Nanobody substitutions at a helix-and-loop surface of glutamate racemase

The nanobody covers a patch of a Bacillaceae glutamate racemase where an acidic loop, interspersed with hydrophobic side chains, lies beside several helices. All structures and outcomes described here come from computation, and none has been measured.

Target sequence: MRQAIGVIDSGVGGLTVARELMRQLPNEQLIYLGDTKRCPYGPRSKEEVVAFTWQMVNHLLEKNIKLLVVACNTATAFTLEQLQQQLDIPVIGVIQPGARAAIKVSKNKRIGVIGTEGTISSEAYTKALHYIDKSIVVKGLACPAFVPMVEDGILEGEVAEETVKNSLHPLKVNNGIDTLILGCTHYPLIRHLIQKEMGLNIQVICSGEETAREVSLILAYQDLTYQGEEKPNHEFYSTGDLDKFERVANVWFEEPIQYLKPVIID

Starting nanobody: EVQLVESGGGVVQPGGSLRLSCAASGFTVSDYAMYWYRQAAGIERELIATIGISGTAYYVDSVKGRFTISRDNSENTMYLQMNSLRAEDTGLYYCARLRGLLRLKYYWGQGTLVTVSS

The two are predicted to dock like this:
Amino acid sequence: MRQAIGVIDSGVGGLTVARELMRQLPNEQLIYLGDTKRCPYGPRSKEEVVAFTWQMVNHLLEKNIKLLVVACNTATAFTLEQLQQQLDIPVIGVIQPGARAAIKVSKNKRIGVIGTEGTISSEAYTKALHYIDKSIVVKGLACPAFVPMVEDGILEGEVAEETVKNSLHPLKVNNGIDTLILGCTHYPLIRHLIQKEMGLNIQVICSGEETAREVSLILAYQDLTYQGEEKPNHEFYSTGDLDKFERVANVWFEEPIQYLKPVIID
Amino acid sequence: EVQLVESGGGVVQPGGSLRLSCAASGFTVSDYAMYWYRQAAGIERELIATIGISGTAYYVDSVKGRFTISRDNSENTMYLQMNSLRAEDTGLYYCARLRGLLRLKYYWGQGTLVTVSS
């Protein structure tokens, strides 16, 4: 099926999910929309996040997409159920895939979750985990210092290590977790620091990688996979600064993106 | 093509000062986090200073208060002002920019030698 996979995010962080989709599904076309003008979503009210998410979704539906990926953890937390109930296409968020993967690897049923304040306060990961196995002990922790640090390009060195150490301290003390879910699209970029701080015995789960795996399964199950041989022409849209978006995308993909346009959705 | 060229190294006495330059081409210095590393003989490269995209400067403890990282967008150049130099500051100084995030690849300059000796 030639139709594109739609990907929405609150900003540039969802590009980590888009990259995984491109890696795991090299023949599928993506149409990415980032609401960079109104980023960040993490500190916003549920009502704002729901309204902003619908504006992005409605725009991508006009592009005749076959599947929607909600890459933003905060948008997934507040809006996914509503989208799944109202849309006629498959809708996949980043929370359930991460929860399923964490349950598969955890041996002691004690699972940590780090994310934005909005994601953690929503308890969306706790609900997803308990839907599968009510006996799971979930330890949520908001890490508000991580997104600004990553977006400033501070990904290694003493300052980055200290920031990660200080932020993760509550999870290291008296928790006994064996698995940690990275519940934010930016956090894979500092996975090495997180792993180092938590130690080798902690299984670190990137929700974006797991989301891309589940998208592949859903495409195959619903017979939506592109079967042709044409190279995909990915499309990227941003509501805010195109120069900033392009710079981040070029570093993250290691090649220039070929199609980037402004969009007005509000 | 991304290129980084360091200059300004030399021989200086303890307590002296040097200003290193990192001339960039193929990108705009203010659009990326940029780094200064140093490498003493027989030791791995050490990150010593960072200037983030925001312009915020970060330093390791051994140089804090003595070194100042800065950039000049009109010259597309990053600088390292080194004051109160010590023998321990002797080494090759490299500037760097991130190339790839998930594998932490960098563009590197060729290095400029700083020798601090009596």

Residues are numbered sequentially along each chain, without an antibody scheme. Initially, the binder's CDR1 reaches target Gly153, Arg247 and Val251, CDR2 lies along target Asp152 and Ile154, and CDR3 extends toward target Arg19, Leu189 and Trp252. Each design makes substitutions in the incumbent, the best nanobody so far, and is compared with it.

1. A33T+G52N changes Ala33, which rests on target Gly153, and Gly52, which grazes target Asp152 and Ile154. Computed binding goes down sharply, and the starting design is kept. No reliable pose emerges; one or both positions may lack room for a larger side chain.

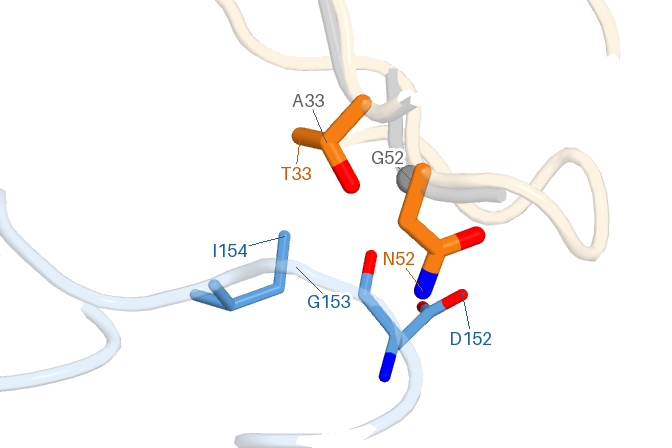
A33T+G52N laid onto the earlier pose near Asp152, Gly153 and Ile154, with old side chains gray, new ones orange and target residues blue. Only one of the repeated predictions is pictured each time, with dashes for its possible hydrogen bonds; only those that persist from model to model count as bonds in the text.

2. S54E+Y58E replaces two hydrogen-bond partners of target Asp152, of which Tyr58 also lies against target Ile154 and Val159. The design is much less likely to bind, by the model, and is set aside. Its placement is uncertain, but two new carboxylates would plausibly be repelled by this acidic stretch.

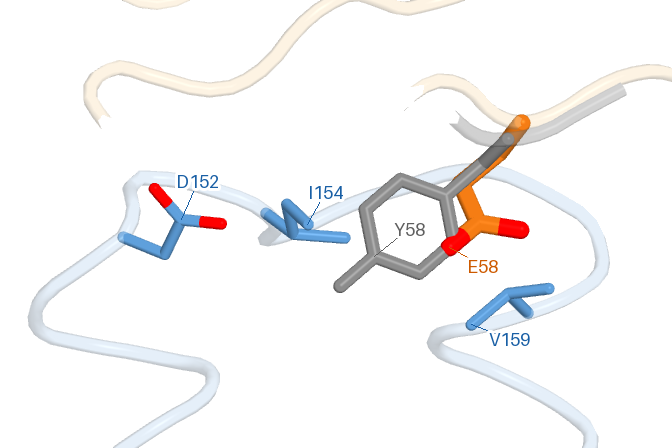
Y58E with target Asp152, Ile154 and Val159.

3. L102F+R103N alters CDR3, where Leu102 touches target Arg19 and Arg103 forms a salt bridge with target Glu254. The modelled interaction gets stronger, and this design becomes the incumbent. Phe102 meets both Arg19 and Leu189 of the target, while Asn103 has no consistent partner. Broader packing may outweigh the lost salt bridge, although neither substitution is tested alone.

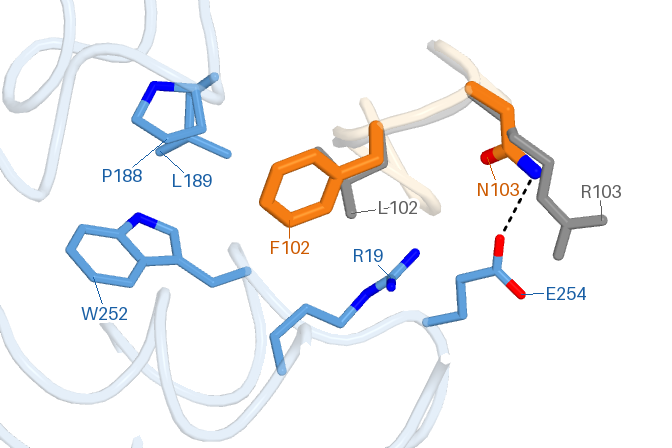
L102F+R103N with target Arg19, Leu189, Trp252 and Glu254.

4. R99S+F102G shortens Arg99, which brushes target Val251, Phe253 and Glu254, and removes the ring lying on target Arg19 and Leu189. The pair is expected to reduce affinity greatly and is dropped. The model finds no dependable arrangement, perhaps because CDR3 loses packing surface and becomes more flexible.

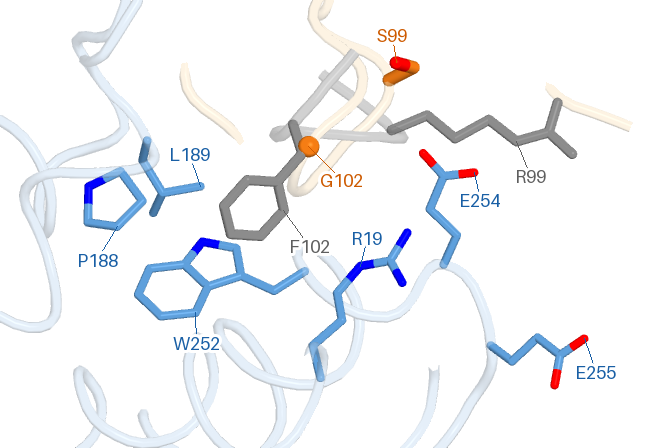
R99S+F102G with target Arg19, Leu189, Trp252 and Glu254.

5. Y32G+L104D changes Tyr32, which contacts target Val251, and Leu104, which contacts target His192. This design is predicted to bind far more weakly, so the incumbent stands. With no trustworthy pose, the explanation is tentative: two packing side chains disappear, and a negative charge arrives near target Glu156.

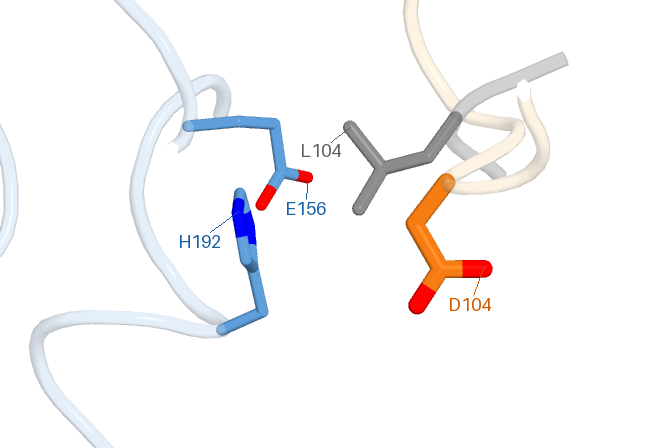
L104D with target Glu156 and His192.

6. I53P+F102G again strips the ring from target Arg19 and Leu189, and replaces Ile53, which holds target Asp152 through packing and backbone hydrogen bonds. The modelled interaction gets much weaker, and neither substitution is kept. The complex is poorly defined. Proline lacks an amide hydrogen and could disrupt those bonds, but the missing ring might suffice.

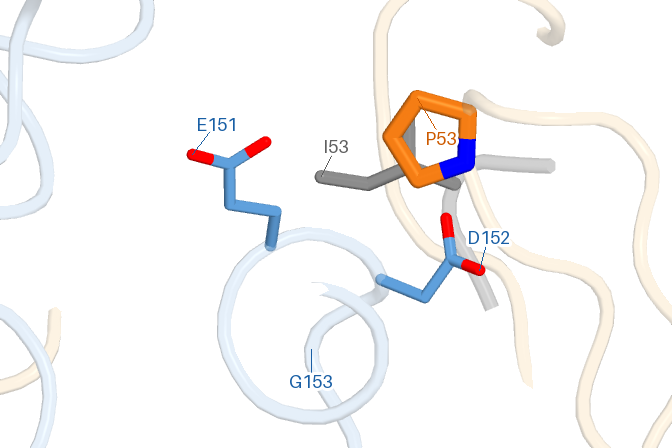
I53P with target Glu151, Asp152 and Gly153.

7. T50F+R99L replaces Thr50, which sits against target Ile154, and Arg99, in light contact with target Val251, Phe253 and Glu254. Computed binding drops steeply, leaving the incumbent in place. No convincing pose results. Phenylalanine may crowd the target loop, or leucine may forfeit a useful positive charge.

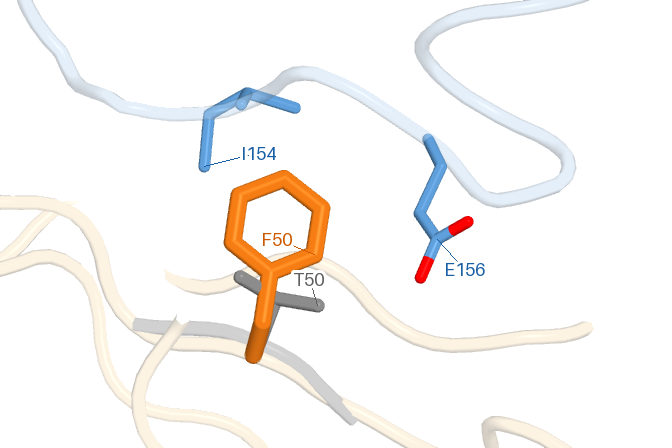
T50F laid onto the earlier pose, with target Ile154 and Glu156.

8. S54E alone changes the serine that hydrogen-bonds to target Asp152 through both backbone and side chain. It is expected to reduce affinity and is not retained. Glu54 keeps the backbone bond and leans on the aspartate, and binder Phe102 gains contact with target Thr16, but the side-chain bond is gone. Trading a donor for a like charge probably explains the cost, and may have contributed in design 2.

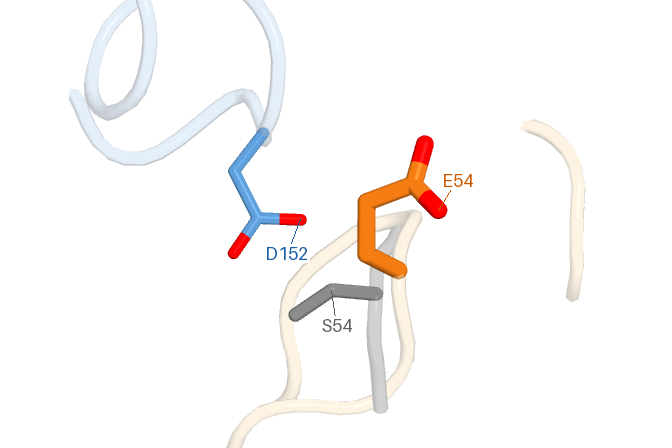
S54E with target Asp152.

9. Y32K+A33V alters the CDR1 neighbours that touch target Val251 and Gly153, respectively. The modelled interaction gets weaker, and the incumbent remains. Lys32 hydrogen-bonds to the backbone of target Asn250, and Val33 still meets Gly153. Binder Ile53 and Leu101 gain contacts with target Val251, and Arg99 pairs with target Glu254, but Asp31 loses its salt bridge to target Arg247. That loss and the missing tyrosine packing may outweigh the gains.

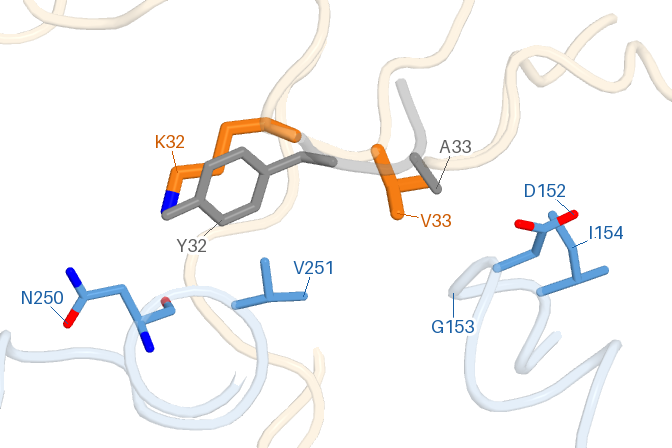
Y32K+A33V with target Gly153, Asn250 and Val251.

10. L98Y replaces a CDR3 leucine that lies against target Leu155. The design is predicted to bind more tightly and takes over as incumbent. Tyr98 preserves that contact and adds packing and a hydrogen bond with target Glu156, so a ring with a polar tip seems to suit this mixed surface. Nearby, Arg99 gains a salt bridge to target Glu254, while Leu101 gains a backbone bond to target Val251 and loses touch with target Leu189.

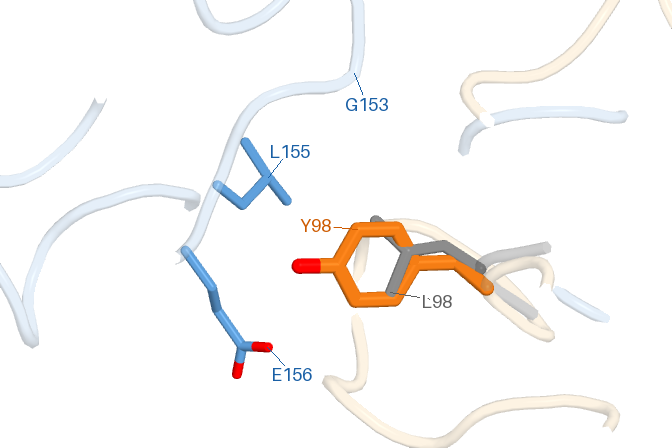
L98Y with target Gly153, Leu155 and Glu156.

11. Y58L+L101F changes Tyr58, now resting on target Ile154 and Val159, and Leu101, which sits among target Gly153, Leu155, Val251 and Trp252 and bonds to the backbone of the last two. Computed binding goes up, and both substitutions are carried forward. All these contacts persist, Phe101 also reaches target Leu189, and binder Thr56 gains a hydrogen bond to target Asp152. The ring may fill the hydrophobic site better, though Leu58 could also contribute.

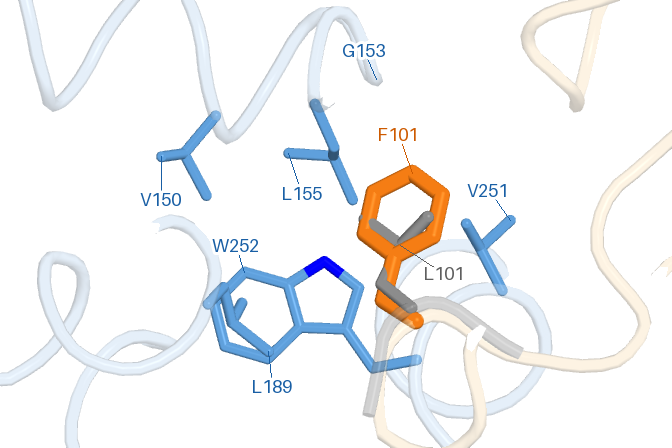
L101F with target Gly153, Leu155, Leu189, Val251 and Trp252.

12. Y98S replaces the tyrosine that covers target Leu155 and Glu156 and hydrogen-bonds to the latter. By the model, binding becomes far less likely, so Tyr98 stays. No pose can be assigned with confidence. Serine retains a hydroxyl but presumably lacks the reach and the packing surface, the latter of which leucine also offered.

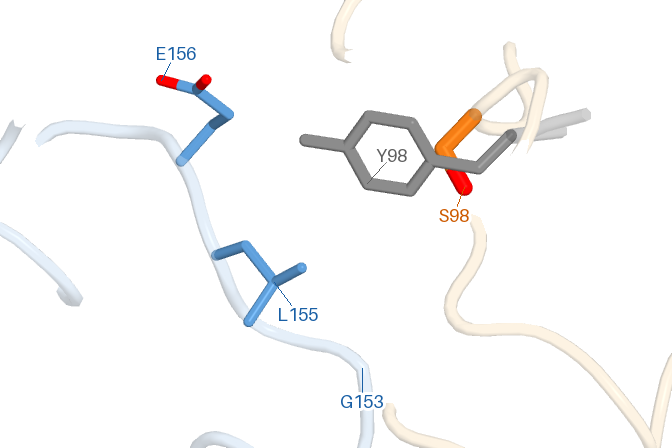
Y98S with target Gly153, Leu155 and Glu156.

13. R99K+F102K replaces Arg99, salt-bridged to target Glu254, and Phe102, now surrounded by target Thr16, Arg19, Leu189, Trp252 and Phe253. Much weaker binding is predicted, and the design is discarded. Its geometry is unresolved. Lys102 would bring charge into a largely hydrophobic site beside an arginine, while Lys99 may not reproduce the original salt bridge.

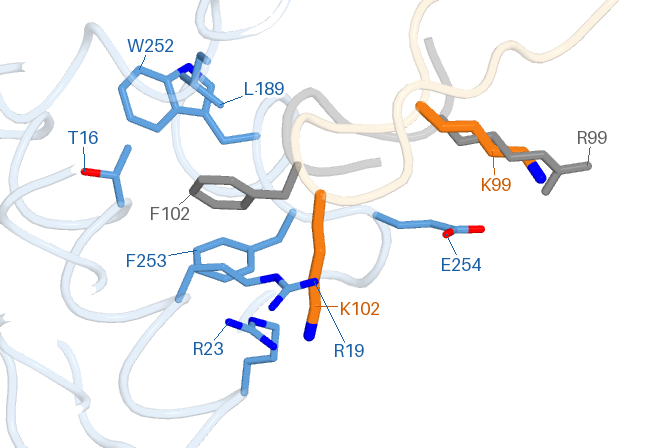
R99K+F102K laid onto the earlier pose, with target Arg19, Leu189, Trp252 and Glu254.

14. D31K reverses the charge of Asp31, which lies against target Arg247 in a salt bridge. Computed binding goes down markedly, and the aspartate is kept. Lys31 only skims target Arg247 and Val251. Attraction has probably turned into repulsion, in keeping with the loss of the same bridge in design 9.

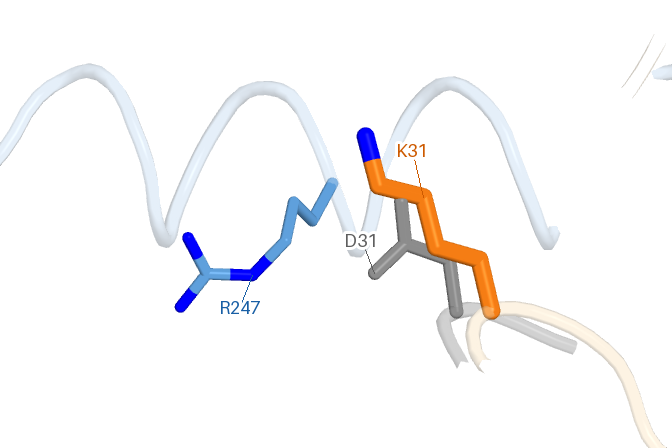
D31K with target Arg247.

15. G52A+F102G adds a methyl group at Gly52, which grazes target Asp152, and removes the Phe102 ring from among target Thr16, Arg19, Leu189, Trp252 and Phe253. A large reduction in affinity is expected, and the incumbent is unchanged. As with every design containing F102G, no credible pose appears. This pattern points to the ring, although a second substitution always accompanies its removal.

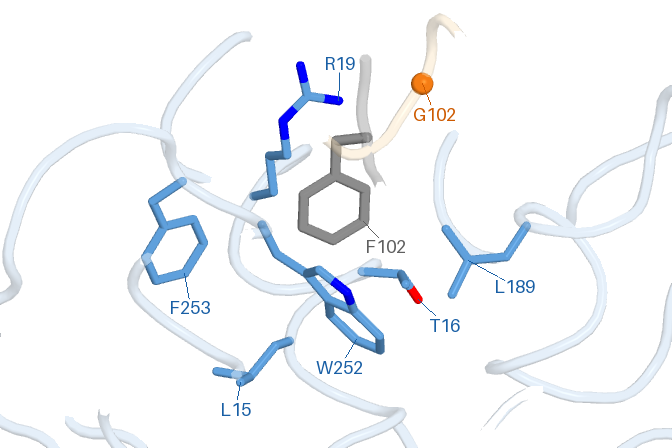
F102G with target Thr16, Arg19, Leu189, Trp252 and Phe253.

The best design overall is design 11, carrying Y58L+L98Y+L101F+L102F+R103N. It is predicted to bind much more tightly than the starting nanobody, and its interface is modelled with moderate confidence.

Final sequence: EVQLVESGGGVVQPGGSLRLSCAASGFTVSDYAMYWYRQAAGIERELIATIGISGTALYVDSVKGRFTISRDNSENTMYLQMNSLRAEDTGLYYCARYRGFFNLKYYWGQGTLVTVSS

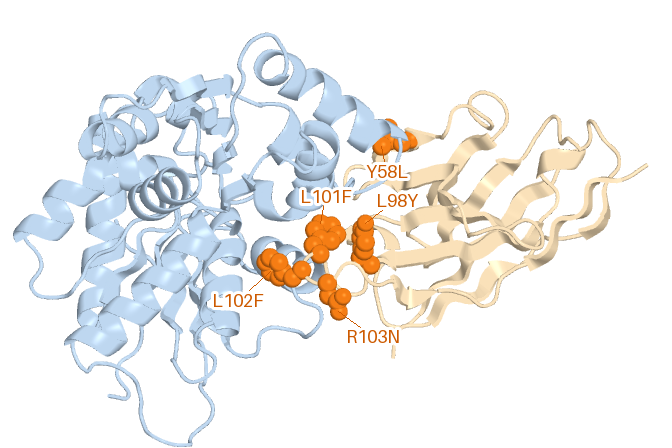
The whole final complex, with the target pale blue, the binder pale orange and side chains that differ from the start as orange spheres.

The predictions favor an aromatic CDR3 against this target. Tyr98 supplies a ring and a hydrogen-bond donor for target Leu155 and Glu156, while Phe101 and Phe102 cover the hydrophobic surface around target Leu189 and Trp252 and make backbone hydrogen bonds there. Complementary charges flank this core, with an acid at binder position 31 facing target Arg247 and an arginine at 99 facing target Glu254. In CDR2, the favored arrangement offers target Asp152 the backbone of Ile53 and the neutral hydroxyls of Ser54 and Thr56, with hydrophobic bulk at 58 over target Ile154 and Val159.

Single substitutions argue most directly against lysine at binder position 31, glutamate at 54 and a small side chain at 98. Paired substitutions suggest, less firmly, avoiding glycine or lysine at 102, acids at 58 and 104, proline at 53, loss of the ring at 32, and added bulk at 33, 50 and 52.